The target is a ribosomal protein S18-alanine N-acetyltransferase from Actinomycetota, and the binder is a nanobody.

Target sequence: MTPPLEIRRLTYADLPQVIAVERRAFGTPWSLAMFVLELSKPSGICLAAVREGRIVGYLVCSRYDVVWHVMNVAVDDRLLRGGIATALIERLFSIADGPGERYTLEVRTSNEAAIKLYERFGFRAAGRRQGYYHDNREDAVIMWRVAEEGAPGSAPPPENRAGTAETGAGTAG

Starting nanobody: EVQLVESGGGLVQAGESLRLSCAASGSVDDILKMGWYRQPPGKQREGVAAISNDGSTNYAESVKGRFAISKANAKNTVYLQMNSLRPEDTAVYYCKVDRKDLAYWGQGTQVTVSS

In silico complex, binder last:
């Protein structure tokens, strides 16, 4: 049996481990200062995925202009096929969903796995930002989701494929 | 843990009003949002209204203009004023309290609107 996965609030004490995962997961990783900023926001949702006392993934979501912006979703690269991203996203929806709630994110056009994961959760492509990612000038797909009127957090998990989000969300700087 | 105490449901006639309340206690720091869902007979649970910690409110389209959500921050209590009730508002109404890491649900209170 796979060790149990805990989803909990991401804390400042988690940041040394988060930075290590961030640097492995992204070519243009967020700085420590960016994580500190996001954790300080009163309306943000920042989640850690923990297994055997170790950070194996995290999600940072901020509320701007009455919209939830999924800023960063990362999974430890050795665990990419374990459903960790799915668990993080499901927890986000269980907290943030409600009448009239909307979500947006940016994802690399090349990240087909993340795009398909987000589509399973009801995100739909709604635009494109040319040259968004500074490392290789790759375009971003802009995706939107409107919260369902039914029971919150009920999007189906991926069946045979580890949900993973190796997105460059939040790399606009 | 968060404990939720709901009150205010009942049987009313169409056109009348009810006020629901839900008081949260226990680990009530870091509440992000409080709100109401309902489950009509034989249907899926649906969102009704929510109020965020910054005071912003959201409503389902079917209740806009008739229902009003409000919050007493010092009491961690949310209220749903339901005016001009219709038979289709008949449902079990559930309080939902969202902390930054987990959501909590009330046991539900029955609202029945007769024609």
């Amino acid at each position: 049996m796979t060790p149990p996965l805990e989803i909990r609030r991401l804390t400042y004490a988690d940041l040394p481990q988060v930075i290590a995962v961030e640097r492995r997961a992204f070519g243009t990783p967020w700085s420590l200062a960016m994580f500190v900023l996001e954790l300080s926001k009163p309306s943000g949702i920042c989640l850690a995925a923990v297994r055997e006392g170790r950070i194996v993934g995290y999600l940072v979501c901020s509320r701007y202009d009455v919209v939830w912006h999924v800023m960063n979703v990362a999974v430890d690269d050795r665990l990419l096929r374990g459903g960790i991203a799915t668990a993080l996203i499901e927890r986000l929806f269980s907290i943030a969903d409600g009448p009239g709630e909307r979500y947006t994110l940016e994802v690399r056009t090349s990240n087909e796995a993340a795009i398909k994961l987000y589509e399973r959760f009801g995100f739909r492509a709604a635009g494109r930002r040319q040259g968004y990612y500074h490392d290789n000038r790759e375009d971003a797909v802009i995706m939107w989701r409107v919260a369902e009127e039914g029971a919150p957090g009920s999007a189906p998990p991926p069946e045979n494929r580890a949900g993973t989000a190796e997105t460059g969300a939040g790399t606009a700087g | 843990e968060v404990q939720l105490v709901e009150s205010g449901g009942g049987l009313v006639q169409a056109g009348e009003s009810l006020r629901l309340s839900c008081a949260a206690s226990g680990s009530v720091d870091d509440i992000l949002k409080m709100g109401w869902y309902r489950q009509p007979p034989g249907k899926q649970r649906e969102g009704v209204a929510a109020i965020s910690n910054d005071g912003s409110t959201n409503y389902a389209e079917s209740v806009k203009g008739r229902f009003a959500i409000s919050k007493a921050n010092a009491k961690n209590t949310v209220y749903l004023q339901m005016n001009s009730l219709r038979p289709e508002d008949t449902a079990v109404y559930y309080c939902k309290v969202d902390r930054k890491d987990l959501a909590y649900w009330g046991q539900g209170t029955q609202v029945t609107v007769s024609s």

The site spans a target helix carrying R91, S94 and I95, strands bearing R9, I45 and R63, and loops around S43 and P99. Numbering runs sequentially along each chain, with no antibody scheme. All structures and effects here are computed predictions, never measured, and real binding may differ.

Each variant swaps nanobody residues in the working design, the best one so far.

Problem: The nanobody's L32, in CDR1, rests against target S43 and I45, while N58, in CDR2, touches target P99. What happens with L32W and N58K together?

Solution: The predicted effect is strongly negative, and the starting design stays. The variant has no reliable placement on the target. Added bulk or the new charge could be responsible, but the two cannot be separated.

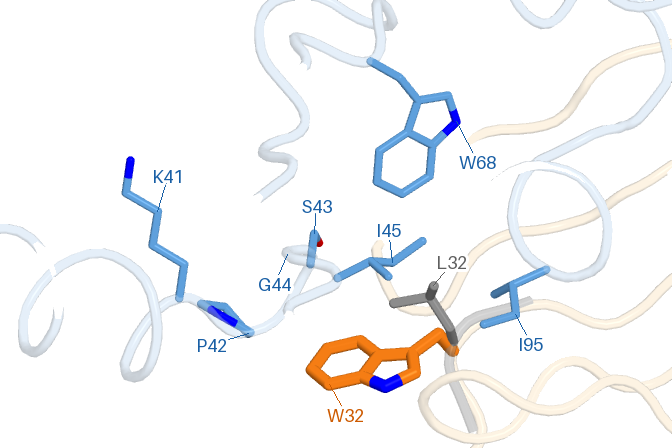
L32W laid onto the earlier pose near target S43, I45 and W68, with the old side chain gray, the new one orange and target residues blue. Each close-up shows one of several predicted models, with close polar atoms joined by dashes; the text goes by what most predictions agree on, which may be fewer bonds.

Problem: In CDR3, L102 lies against target R91. What does L102Y do?

Solution: This swap has a positive predicted effect and joins the working design. Y102 still meets R91, and the neighboring nanobody D101 gains a salt bridge to target R9. A flat aromatic ring may suit the arginine better than leucine does.

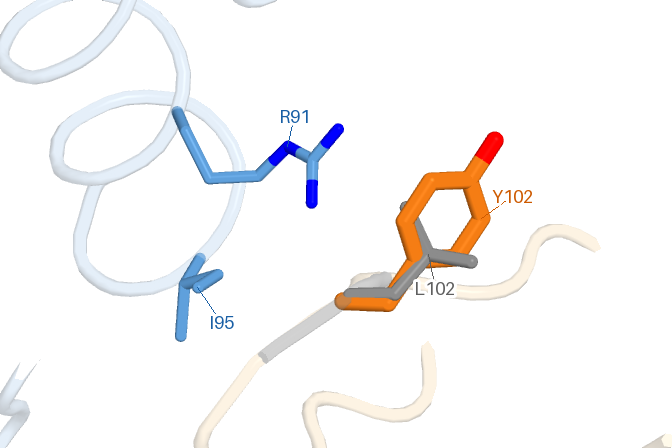
L102Y with target R91 and I95.

Problem: D98, also in CDR3, presses on target I95. How does D98S fare?

Solution: The predicted effect is strongly positive, so S98 is carried forward. Serine keeps the contact and hydrogen-bonds to the I95 backbone. Elsewhere, nanobody L32 reaches target W68, and target R63 gains a salt bridge from D54 and a hydrogen bond from S56. Replacing a charge beside a hydrophobic residue with a small hydroxyl probably lets the nanobody settle closer.

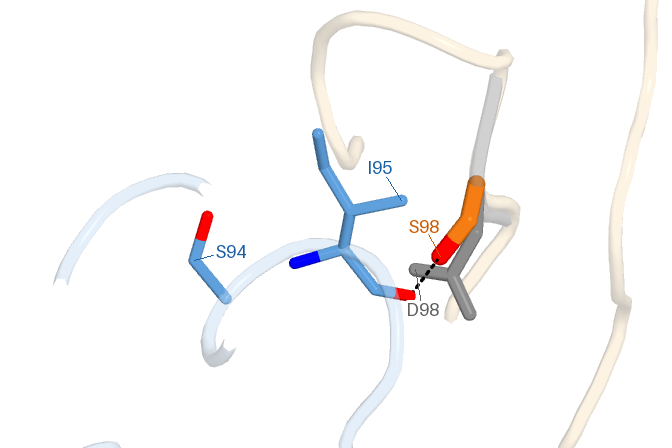
D98S with target S94 and I95.

Problem: L32 now touches target S43, I45 and W68, and Y102 lies on target R91. What comes of L32W with Y102F?

Solution: The pair is dropped, its predicted effect negative. F102 still meets R91, but W32 shifts to target W68, I95 and A96. CDR2 loses its bonds to R63, along with the hydrogen bond from N53 to target S43. The large ring may displace that loop, though the missing tyrosine hydroxyl could also matter.

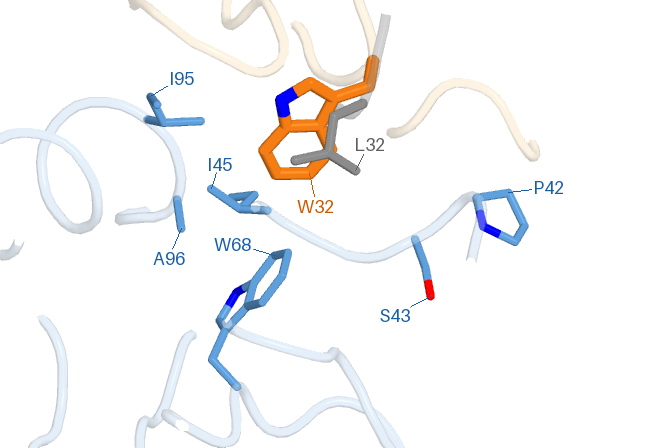
L32W with target I45, W68, I95 and A96.

Problem: S98 sits against target I95 and bonds to its backbone. What about S98Q?

Solution: Here the predicted effect is sharply negative, with no dependable pose, and serine stays. Glutamine can form hydrogen bonds too, but it is probably too long for a spot so near the helix.

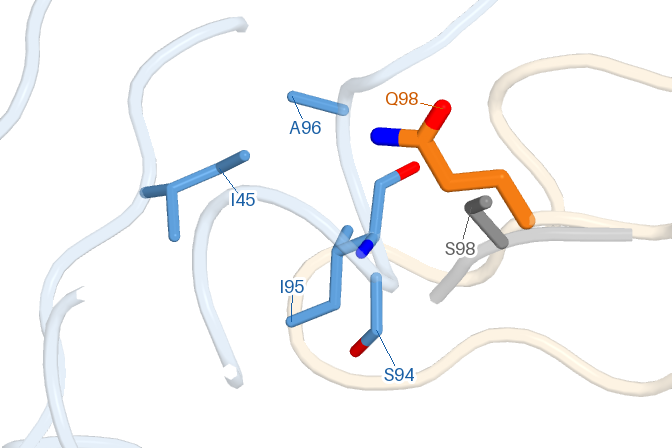
S98Q with target I45, S94, I95 and A96.

Problem: S56 hydrogen-bonds to target R63, and S98 to the backbone of target I95. How do S56W and S98M do together?

Solution: They have a strongly negative predicted effect and are discarded. The model cannot place this variant with confidence. Both swaps trade a small hydroxyl for bulk, and methionine may crowd the helix as glutamine seems to, but neither is tested alone.

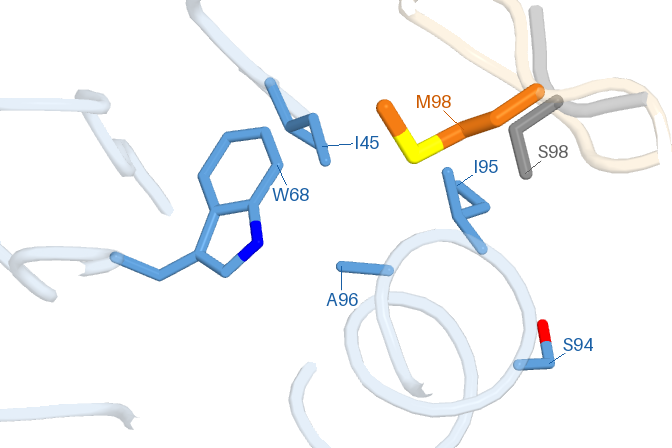
S98M with target I45, W68, I95 and A96.

Problem: L32 contacts target S43, I45 and W68, while N53 in CDR2 hydrogen-bonds to target S43 and the P42 backbone. What follows from L32Y and N53D?

Solution: The predicted effect is negative, leaving the working design unchanged. Y32 meets target W68 and I95 and bonds to the I95 backbone, but D53 finds no lasting partner. The bonds to R63 disappear, as does the one from nanobody K100 to the target K41 backbone. This echoes W32, hinting that a ring here shifts the binder, although aspartate may share the blame.

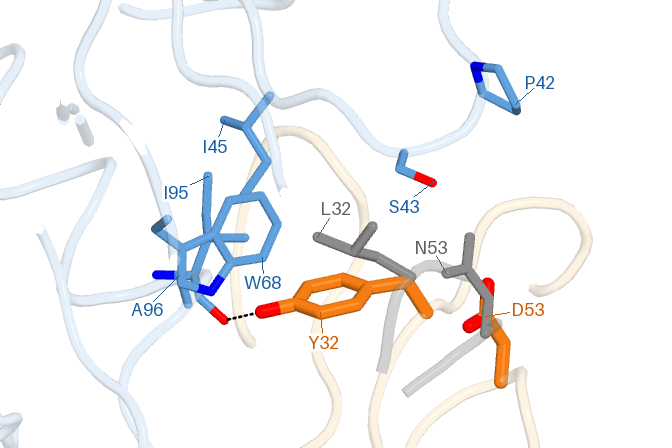
L32Y and N53D with target P42, S43, W68 and I95.

Problem: D101 in CDR3 lies against target R9 and forms a salt bridge with it, while its backbone bonds to target R91. What does D101L change?

Solution: The swap is set aside with a negative predicted effect. Leucine keeps the backbone bond and touches target I7, R8 and R9, but the salt bridge is gone, and nanobody K100 now brings its positive charge near R9. Extra packing apparently does not replace the charge pairing.

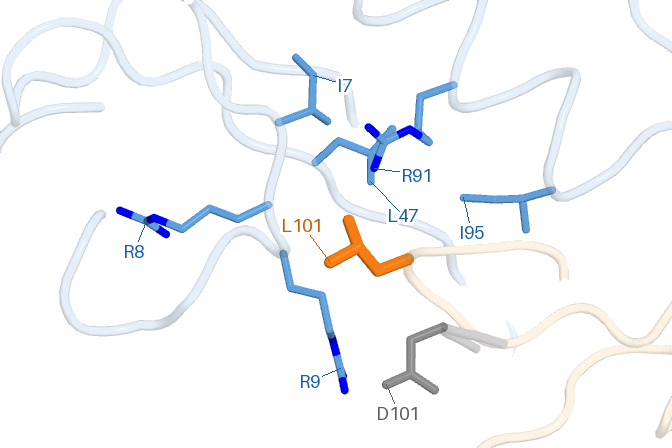
D101L with target I7, R8, R9 and R91.

Problem: Y59 in CDR2 only grazes target P99. Does Y59F matter?

Solution: The predicted effect is neutral, and tyrosine remains. Phenylalanine grazes P99 in the same way, suggesting that the hydroxyl contributes little at this edge of the interface.

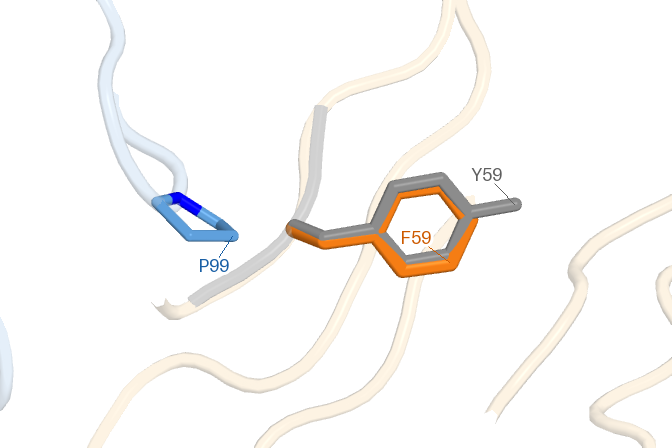
Y59F beside target P99, with the old binder laid onto the new pose.

Problem: L32 rests on target S43, I45 and W68, and S52 in CDR2 just brushes target R63 and E101. What do L32I and S52N bring?

Solution: Together they have a positive predicted effect, and both enter the working design. I32 touches only target I45, N52 settles against R63, and nanobody S56 gains contact with target V66. Hydrogen bonds from N53 to target S43 and from K33 to the target D97 backbone are lost. A closer fit around R63 may outweigh those losses, but neither swap can claim the credit alone.

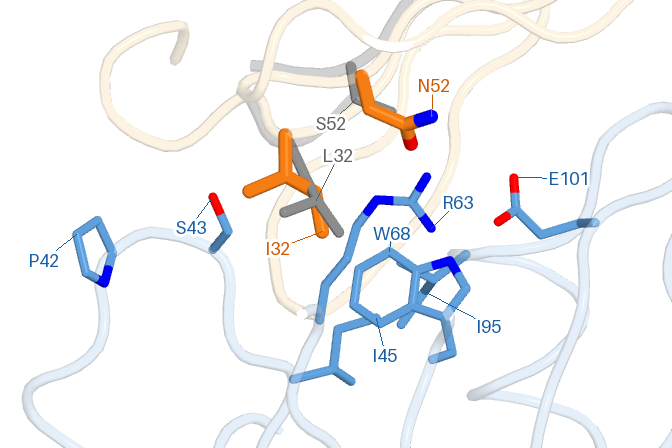
L32I and S52N with target I45, R63, W68 and E101.

Problem: N52 lies against target R63, while K100 in CDR3 bonds to the target K41 backbone and touches G44. What is the result of N52E with K100V?

Solution: The predicted effect comes out negative, so neither is kept. E52 forms a salt bridge with R63 but sits near the like-charged target E101, and D54 and S56 lose their bonds to R63. V100 touches target R9 in place of the loop. The new bridge may merely displace existing bonds, and losing lysine could add to the cost.

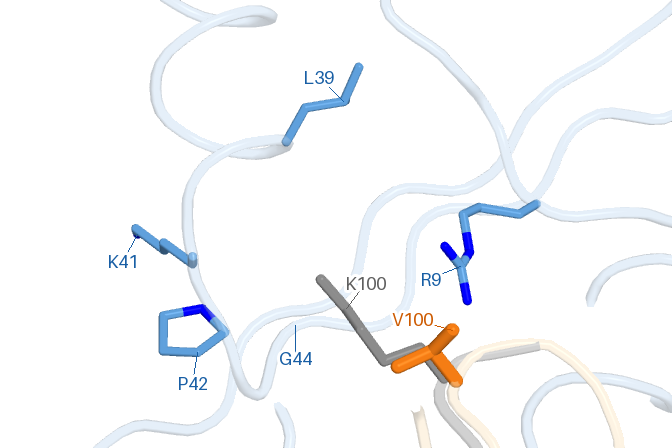
K100V with target R9, K41, P42 and G44.

Problem: D101 pairs with target R9 and holds target R91 through its backbone. How does D101M compare?

Solution: Its predicted effect is strongly negative, and aspartate stays. Methionine touches target R8 and R9 and keeps the backbone bond, but cannot form the salt bridge. Nanobody Y102 also leaves R91, and E61 comes near the like-charged target E149. These extra changes may explain why it fares worse than leucine.

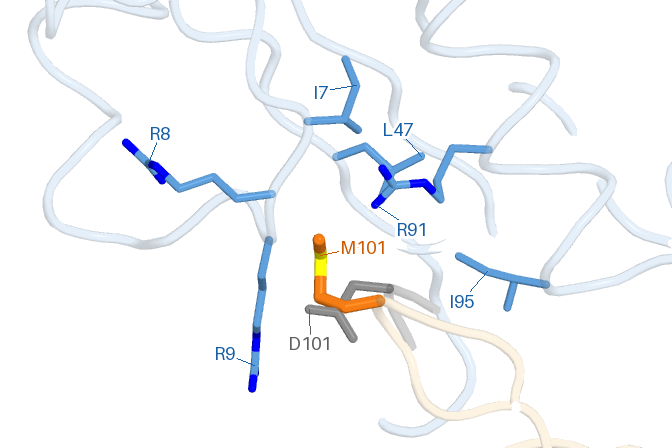
D101M near target R8, R9 and R91, with the old binder laid onto the new pose.

Problem: S56 bonds to target R63 and touches target V66. What does S56H do?

Solution: The predicted effect is about nil, so serine is retained. Histidine keeps the V66 contact and loses the R63 bond, while nanobody N52 gains a hydrogen bond to target E101 and K33 settles against the same glutamate. Gains and losses seem to balance.

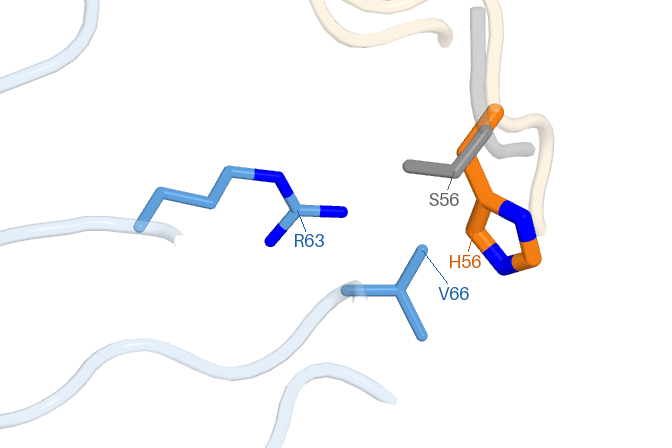
S56H with target R63 and V66.

Problem: N58 touches target P99, and D101 has its salt bridge to target R9. What happens under N58D and D101R?

Solution: A strongly negative predicted effect rules out the pair, and no trustworthy pose emerges. Arginine would put a positive charge beside R9, making repulsion a plausible cause, though the share due to N58D is unknown.

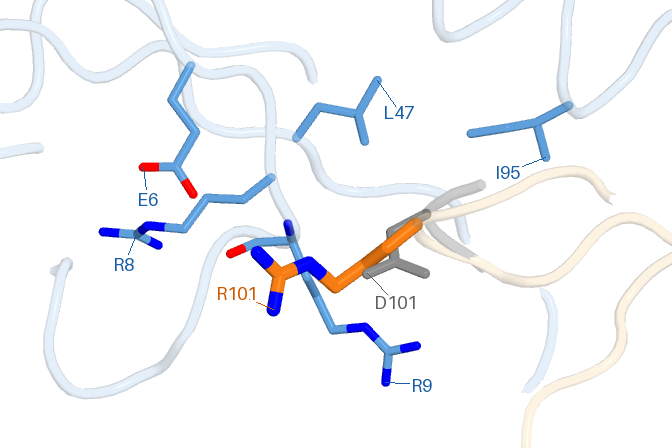
D101R laid onto the earlier pose near target E6, R8 and R9.

Problem: S98 contacts target I95 and hydrogen-bonds to its backbone. How does S98W turn out?

Solution: The predicted effect is heavily negative, and S98 stays. As with glutamine and methionine, the model finds no convincing placement. The likeliest reading is that there is little room here against the helix.

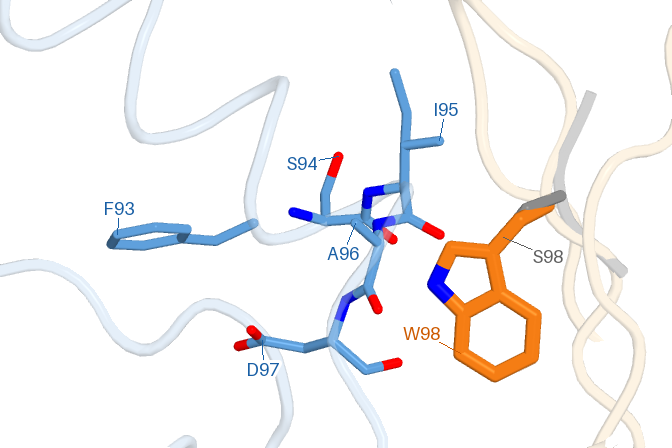
S98W laid onto the earlier pose near target S94, I95 and A96.

Problem: D101 meets target R9 through both packing and charge. What about D101T?

Solution: Threonine gives a negative predicted effect and is not adopted. It touches target R9 and L47 and keeps the backbone bond to R91, but forms no salt bridge. Since a small polar residue also falls short, the charge itself seems to be what counts.

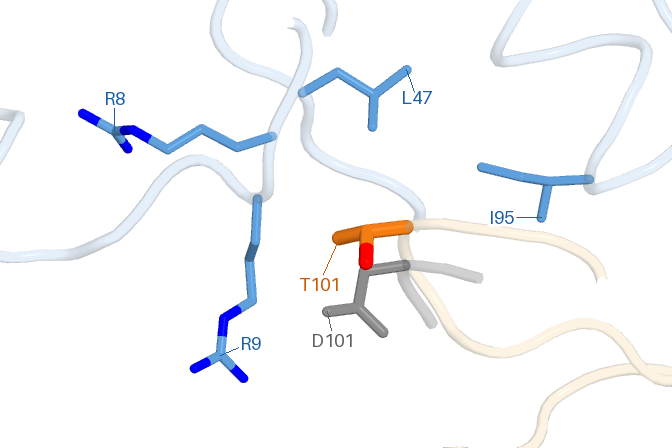
D101T with target R8, R9 and L47.

Problem: A50 in CDR2 makes only faint contact with target P99. What does A50I change?

Solution: The predicted effect is neutral, and alanine remains. Isoleucine reaches target G98, P99 and E101, and nanobody N52 gains a hydrogen bond to that glutamate. The contacts do not explain why this brings no gain.

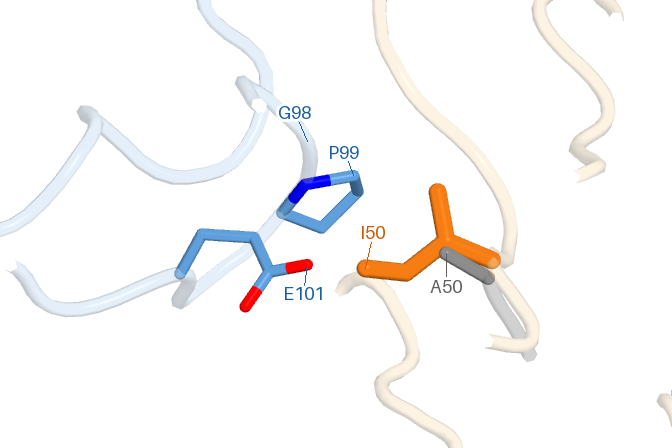
A50I with target G98, P99 and E101.

Problem: K100 bonds to the target K41 backbone and rests on G44. How does K100I fare?

Solution: For this swap the predicted effect is negative, so lysine is kept. Isoleucine touches target R9 and G44 but loses the K41 bond, as valine did. Lysine's long side chain, tipped with a hydrogen-bond donor, probably suits this loop better than a branched hydrophobic one.

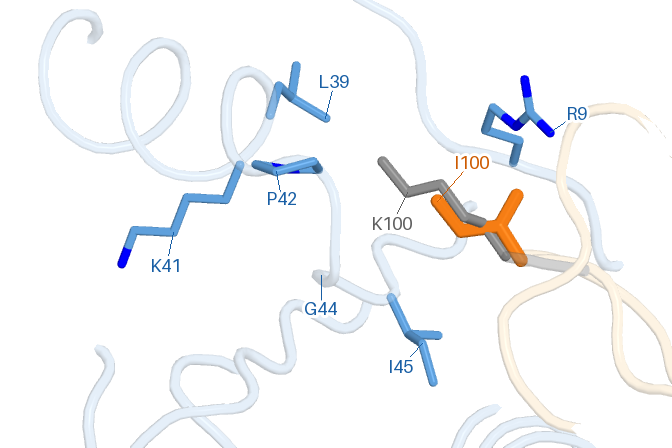
K100I with target R9, K41, P42 and G44.

The best design overall carries L32I, S52N, D98S and L102Y. Their combined predicted effect is strongly positive against the start, and the modelled interface is confident.

Final nanobody: EVQLVESGGGLVQAGESLRLSCAASGSVDDIIKMGWYRQPPGKQREGVAAINNDGSTNYAESVKGRFAISKANAKNTVYLQMNSLRPEDTAVYYCKVSRKDYAYWGQGTQVTVSS

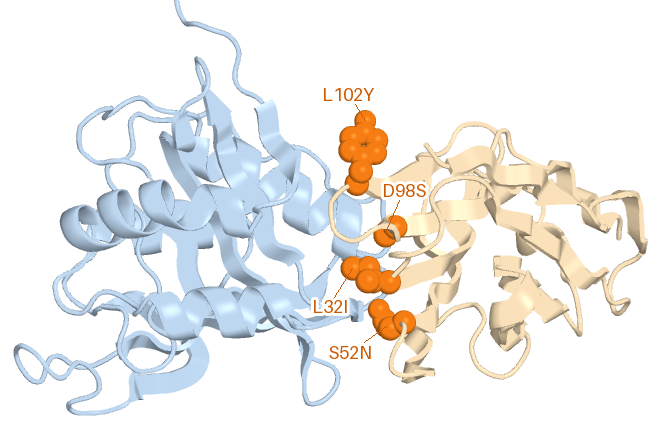
The final complex, with the target pale blue, the binder pale orange and side chains that differ from the start as orange spheres.

Against this target, the predictions favor a CDR3 with a small hydrogen-bonding serine at 98 against target I95, lysine at 100 for the target K41 backbone, aspartate at 101 for target R9, and tyrosine at 102 on target R91. They also favor a compact aliphatic residue at nanobody position 32 against target I45, and a polar CDR2 around target R63, with neutral N52 beside the salt bridge from D54. Nanobody K33 adds a salt bridge to target E101, though it was never varied.

Positions 50, 56 and 59 tolerate the single swaps tried, without gain. The predictions argue against long or bulky side chains at 98, removing or reversing the charge at 101, and branched hydrophobic residues at 100. Aromatic rings at 32 and glutamate at 52 also look unfavorable, although each was tested only alongside another swap.